# Side-chain substitutions in a minibinder against a RelE/ParE family toxin

The target is a RelE/ParE family toxin from a type II toxin-antitoxin system of Bacillota. The site is a helical surface where aliphatic side chains lie among polar and acidic ones.

Target sequence: MGYKVESTRLAGQDLDEILNYMVKELGSPSAAVDFVDEVDSCYARLAEMPEMYEPCRDIRLKALGYRRAVIKNYVMIYKVVQSISTVFILRFFYGGRDYEKLL

Starting minibinder, 90 residues: GTLVWKTDTVRVFIEPVEKDGRPKVKVTVILRVNEKGDEEEYIYYIPESEFNTNKLLEALAKGIERANEKFGTNISFSSLLAMKQSLYSQ

All structures and binding outcomes here are computed, not measured.

At the start, the binder's first helix lies against target Val23, Pro29, Ser30 and Val33. Its second helix reaches from target Asp16, Leu19 and Asn20 across to Val36, Asp37 and Asp40. Each trial makes substitutions in the best binder so far, called the parent, and is compared with it.

## Trial 1: serine in place of Ala61, proline in place of Leu80

In the first helix, Ala61 only grazes target Val23 and Pro29. In the second, Leu80 rests on target Val36. With serine and proline at these positions, predicted binding drops sharply.

The variant cannot be placed reliably on the target. Proline lacks the amide hydrogen that a helix needs and may distort the second helix, but its effect cannot be separated from serine's.

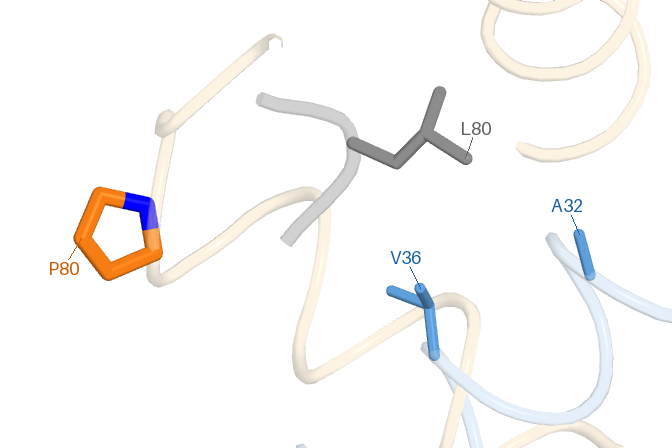
Proline (orange) in place of Leu80 (gray), overlaid on the parent's pose, with target Ala32 and Val36 in blue. Dashes in these pictures mark polar contacts in a single prediction; the description keeps to bonds found in a majority of the models.

## Trial 2: asparagine in place of Gln85, phenylalanine in place of Tyr88

Both original residues sit late in the second helix and brush target Asp40, with Gln85 also just reaching target Tyr43. Modelled with the target, the variant appears to be a much weaker binder.

No dependable pose emerges, and the parent's faint contacts do not explain so large a loss.

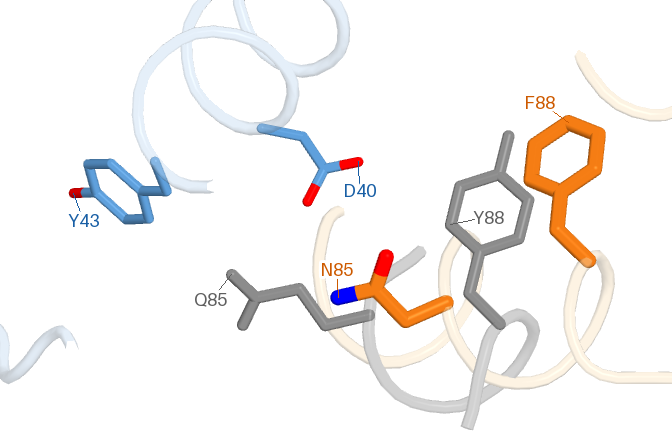
Asparagine in place of Gln85 and phenylalanine in place of Tyr88, with target Asp40 and Tyr43.

## Trial 3: alanine in place of Phe77

Phe77 opens the second helix, covering target Leu19, Asn20 and Val23 while its backbone hydrogen-bonds to target Asp16. The binder with alanine is predicted to fall far short of the parent.

Its position on the target becomes uncertain. A methyl group probably cannot replace the surface that the ring buries.

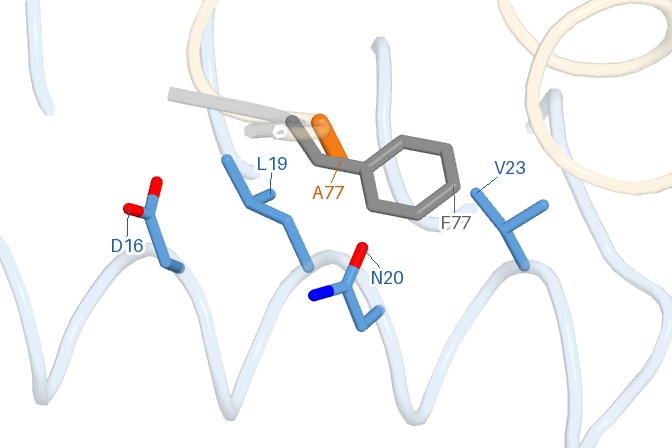
Alanine in place of Phe77, with target Asp16, Leu19, Asn20 and Val23.

## Trial 4: leucine in place of Phe77, glutamate in place of Ser78

Phe77 lies over the patch around target Leu19, while neighbouring Ser78 skims target Asp16 and Leu19. Relative to the parent, predicted binding deteriorates.

The pose is too uncertain to interpret. Leucine may cover the patch less well than a ring, or glutamate may repel target Asp16, and the trial does not distinguish these.

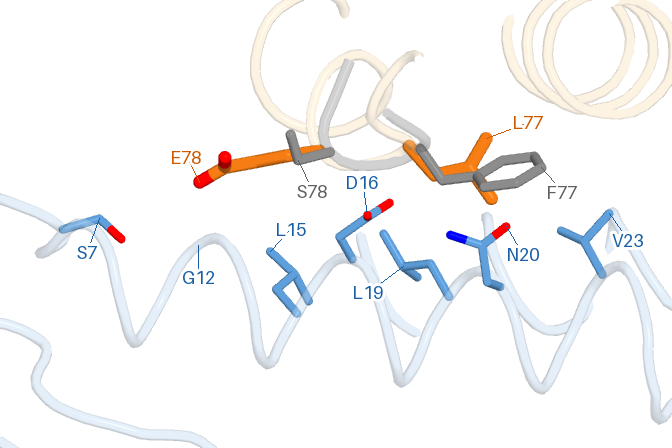
Leucine in place of Phe77 and glutamate in place of Ser78, with target residues including Leu15, Asp16, Leu19 and Val23.

## Trial 5: threonine in place of Ser78

Ser78, with its slight hold on target Asp16 and Leu19, now changes alone. With threonine here, binding rises greatly, according to the model.

Thr78 settles against target Leu15 and Asp16. It keeps the hydroxyl and adds a methyl group, which likely fills space that serine leaves empty. This variant becomes the parent.

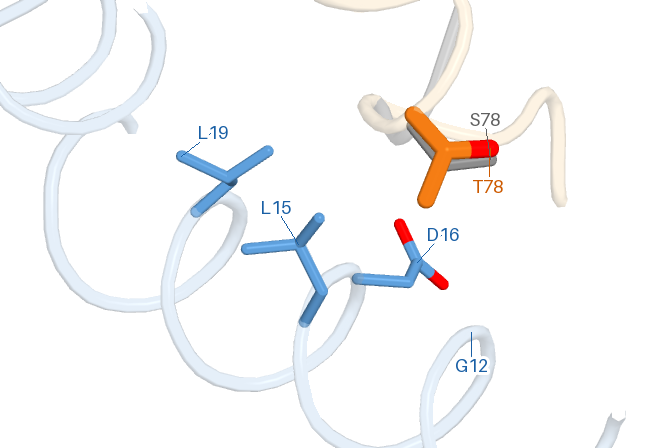
Threonine in place of Ser78, with target Gly12, Leu15, Asp16 and Leu19.

## Trial 6: asparagine in place of Lys84

From the second helix, Lys84 runs along target Val36, Asp37 and Asp40 and forms a salt bridge with Asp37. The modelled asparagine variant seems a far weaker binder.

Asn84 still meets target Val36 and hydrogen-bonds to both aspartates. A short, neutral amide is apparently a poor substitute for a long, positive side chain on this acidic patch.

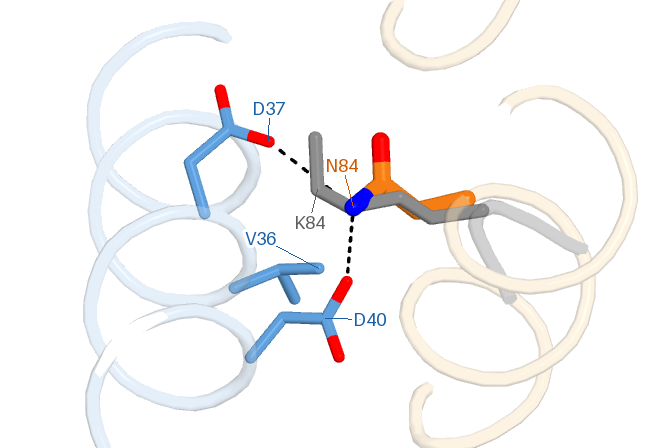
Asparagine in place of Lys84, with target Val36, Asp37 and Asp40.

## Trial 7: tryptophan in place of Phe77

The phenyl ring over target Leu19, Asn20 and Val23 gives way to a larger indole. The binder with tryptophan is predicted to underperform the parent by a wide margin.

Trp77 keeps the old contacts, adds packing against target Asp16 and hydrogen-bonds to target Asn20. These contacts do not explain the loss, though the indole may be too bulky to sit comfortably.

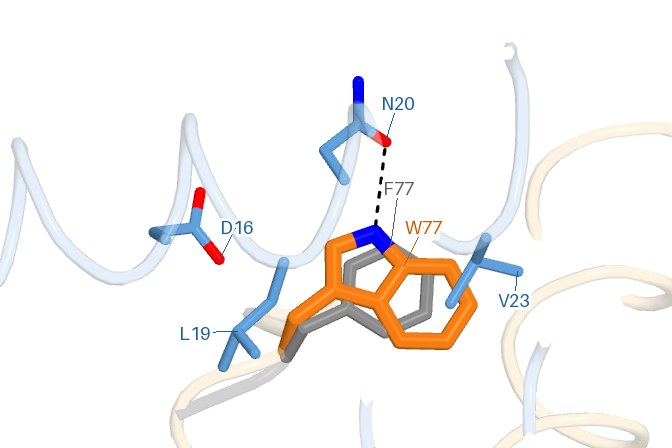
Tryptophan in place of Phe77, with target Asp16, Leu19, Asn20 and Val23.

## Trial 8: aspartate in place of Asn54, glutamate in place of Ala61

In the first helix, Asn54 leans on target Val33, and Ala61 lightly meets target Val23 and Pro29. Compared with the parent, computed binding deteriorates severely.

There is no trustworthy pose. Added negative charge may be unwelcome near an acidic surface, or glutamate may crowd the space that alanine occupies. Either substitution could be responsible.

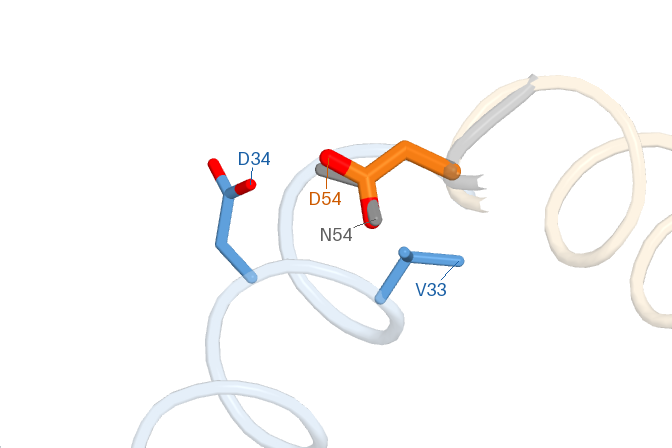
Aspartate in place of Asn54, overlaid on the parent's pose, with target Val33 and Asp34.

## Trial 9: phenylalanine in place of Leu81

Leu81, in the second helix, sits against target Val36 and Asp40. With phenylalanine here, predicted binding drops steeply.

Phe81 also reaches target Val39. Meanwhile binder Lys84 gains a salt bridge to target Asp40 but loses its packing against target Val36 and Asp40. The rigid ring probably disturbs its neighbour's fit.

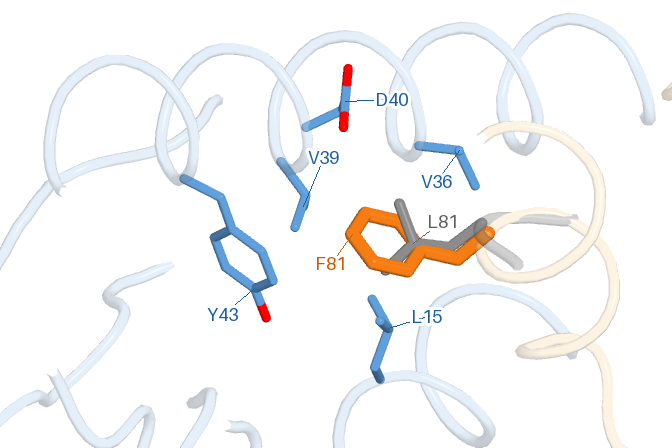
Phenylalanine in place of Leu81, with target Leu15, Val36, Val39, Asp40 and Tyr43.

## Trial 10: lysine in place of Tyr88

Near the binder's C-terminus, Tyr88 makes only glancing contact with target Asp40. Modelled in the complex, the lysine variant appears to be a much stronger binder.

Lys88 lies against target Asp40 and forms a salt bridge with it. Giving this carboxylate a charged partner likely accounts for the gain. The new parent carries Thr78 and Lys88.

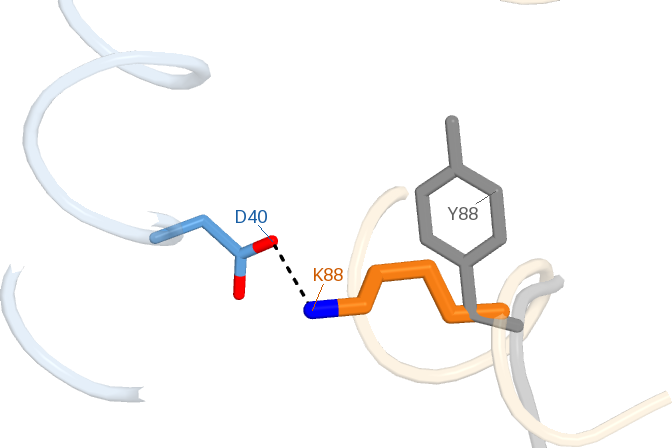
Lysine in place of Tyr88, with target Asp40.

## Trial 11: methionine in place of Leu81

In this parent, Leu81 contacts target Val36, Asp40 and Tyr43. The binder with methionine is predicted to underperform the parent.

Met81 picks up target Val39 and gives up target Tyr43. Both side chains are hydrophobic, so leucine's compact, branched shape seems to matter.

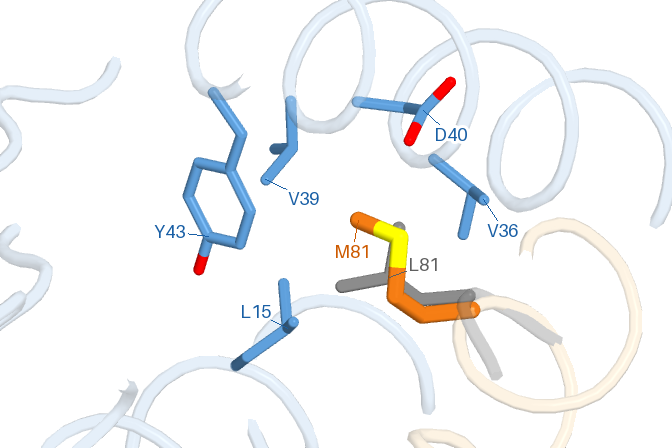
Methionine in place of Leu81, with target Leu15, Val36, Val39, Asp40 and Tyr43.

## Trial 12: isoleucine in place of Glu39

Glu39 lies in the binder's fourth strand and has no persistent contact with the target. Relative to the parent, predicted binding weakens.

Ile39 does not engage the target either, although binder Leu81 loses its contact with target Tyr43. The effect may be indirect, and the contacts leave its cause unclear.

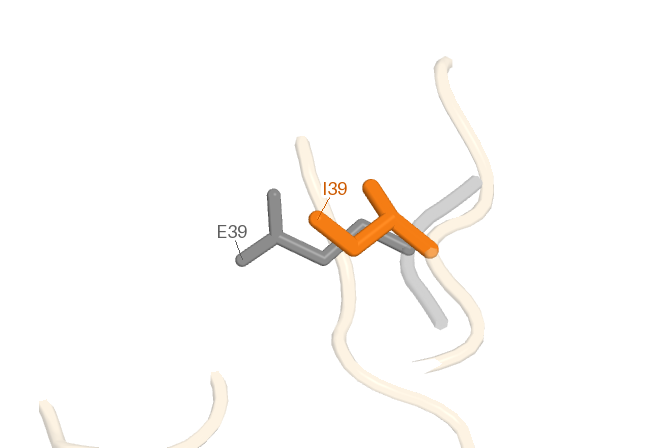
Isoleucine in place of binder Glu39, with no target residue near enough to show.

## Trial 13: glycine in place of Lys84

Glycine removes the side chain that spans target Val36, Asp37 and Asp40. Binding falls sharply, according to the model.

Gly84 makes no lasting contact, so the salt bridge to target Asp37 is gone. Binder Asn54 also loses its hydrogen bond to that aspartate, while Thr78 parts from target Gly12 and Leu81 from target Tyr43. Glycine favors helices poorly and may loosen the wider interface.

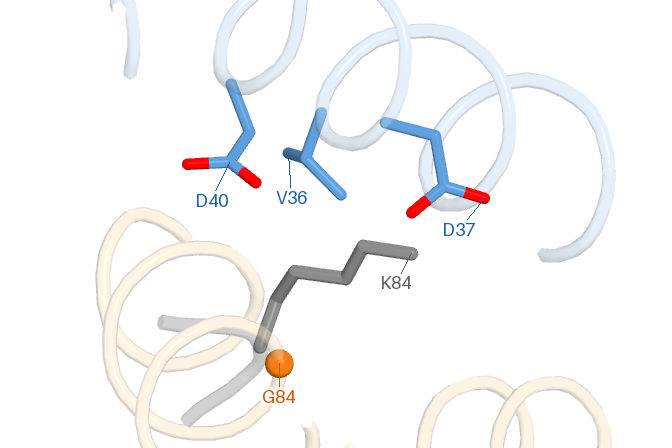
Glycine in place of Lys84, with target Val36, Asp37 and Asp40.

## Trial 14: proline in place of Ser76, tyrosine in place of Phe77

Ser76, in the loop before the second helix, only brushes target Asp16 in this parent. Phe77 covers target Leu19, Asn20 and Val23. The modelled variant seems a stronger binder.

Pro76 and Tyr77 make the same contacts as their predecessors, which leaves the gain unexplained. Proline might stiffen the entry to the helix, or tyrosine might suit the partly polar patch. Both are carried forward in the new parent.

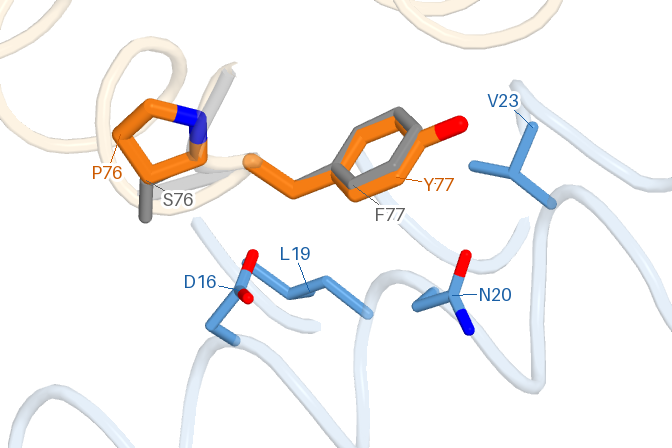
Proline in place of Ser76 and tyrosine in place of Phe77, with target Asp16, Leu19, Asn20 and Val23.

## Trial 15: lysine in place of Asn74, arginine in place of Lys84

Asn74 is a loop residue without a stable target contact, whereas Lys84 pairs with target Asp37. The binder with both substitutions is predicted roughly to match the parent, which is retained.

Lys74 stays out of the interface. Arg84 preserves lysine's packing and forms salt bridges to target Asp37 and Asp40. Either long, positive side chain appears to serve at position 84, although arginine is not tested alone.

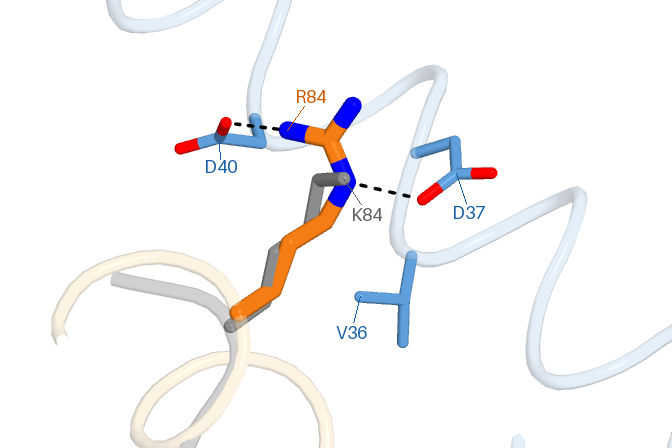
Arginine in place of Lys84, with target Val36, Asp37 and Asp40.

## Trial 16: serine in place of Leu81

Leu81, resting on target Val36 and Asp40, gives way to a small polar residue. Against the parent, computed binding deteriorates greatly.

No reliable pose is found. Serine probably leaves the nonpolar surface around target Val36 uncovered. Together with phenylalanine and methionine, it suggests that this position needs both hydrophobicity and a particular shape.

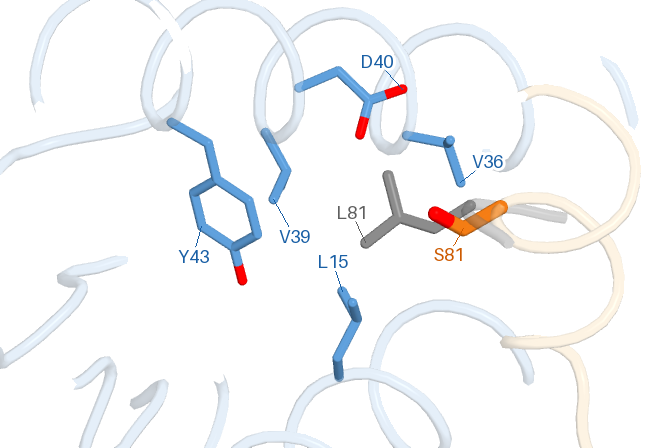
Serine in place of Leu81, with target Leu15, Val36, Val39, Asp40 and Tyr43.

## Trial 17: phenylalanine in place of Tyr77, lysine in place of Ala82

Tyr77 lies over target Leu19, Asn20 and Val23, while Ala82, in the same helix, has no regular target contact. With both substitutions, predicted binding holds about steady, and the parent stays.

Phe77 keeps tyrosine's contacts, and Lys82 adds none. This hints that the hydroxyl is dispensable and that Pro76 contributes to the gain in trial 14, but the accompanying lysine prevents a firm conclusion.

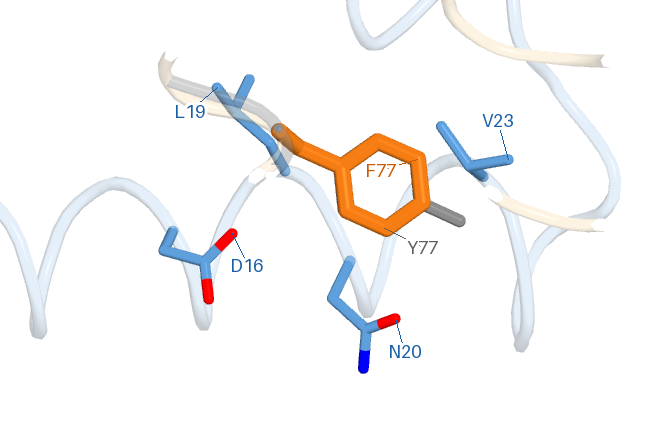
Phenylalanine in place of Tyr77, with target Asp16, Leu19, Asn20 and Val23.

## The resulting design

The best design comes from trial 14. It differs from the start by Pro76, Tyr77, Thr78 and Lys88, and is predicted to bind far better, with a confidently modelled interface.

Final sequence: GTLVWKTDTVRVFIEPVEKDGRPKVKVTVILRVNEKGDEEEYIYYIPESEFNTNKLLEALAKGIERANEKFGTNIPYTSLLAMKQSLKSQ

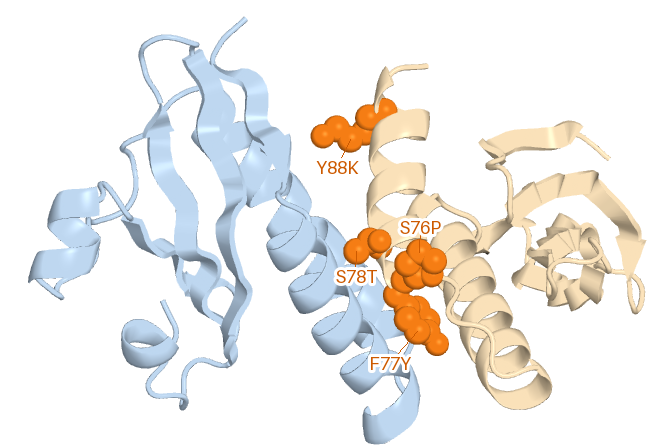
The final complex, with the target pale blue, the binder pale orange and the side chains that differ from the start as orange spheres.

## What this target wants from a binder

The predictions favor a second helix that offers closely fitted packing at one end and positive charge at the other. Position 77 is best served by phenylalanine or tyrosine over target Leu19, Asn20 and Val23, and position 78 by threonine against target Gly12, Leu15 and Asp16. Leucines at 80 and 81 cover target Val36. Lysine, or probably arginine, at 84 pairs with target Asp37, and lysine at 88 with target Asp40. In the first helix, Asn54, Leu57, Glu58, Lys62 and Glu65 complete the interface, though none is tested alone.

The predictions disfavor alanine or tryptophan at 77, phenylalanine, methionine or serine at 81, and short, uncharged residues at 84. Paired substitutions also suggest caution with new acidic residues facing the target and with proline inside the second helix, although proline is accepted in the loop just before it. On this surface, matching shape and charge appears to matter more than simply adding contacts.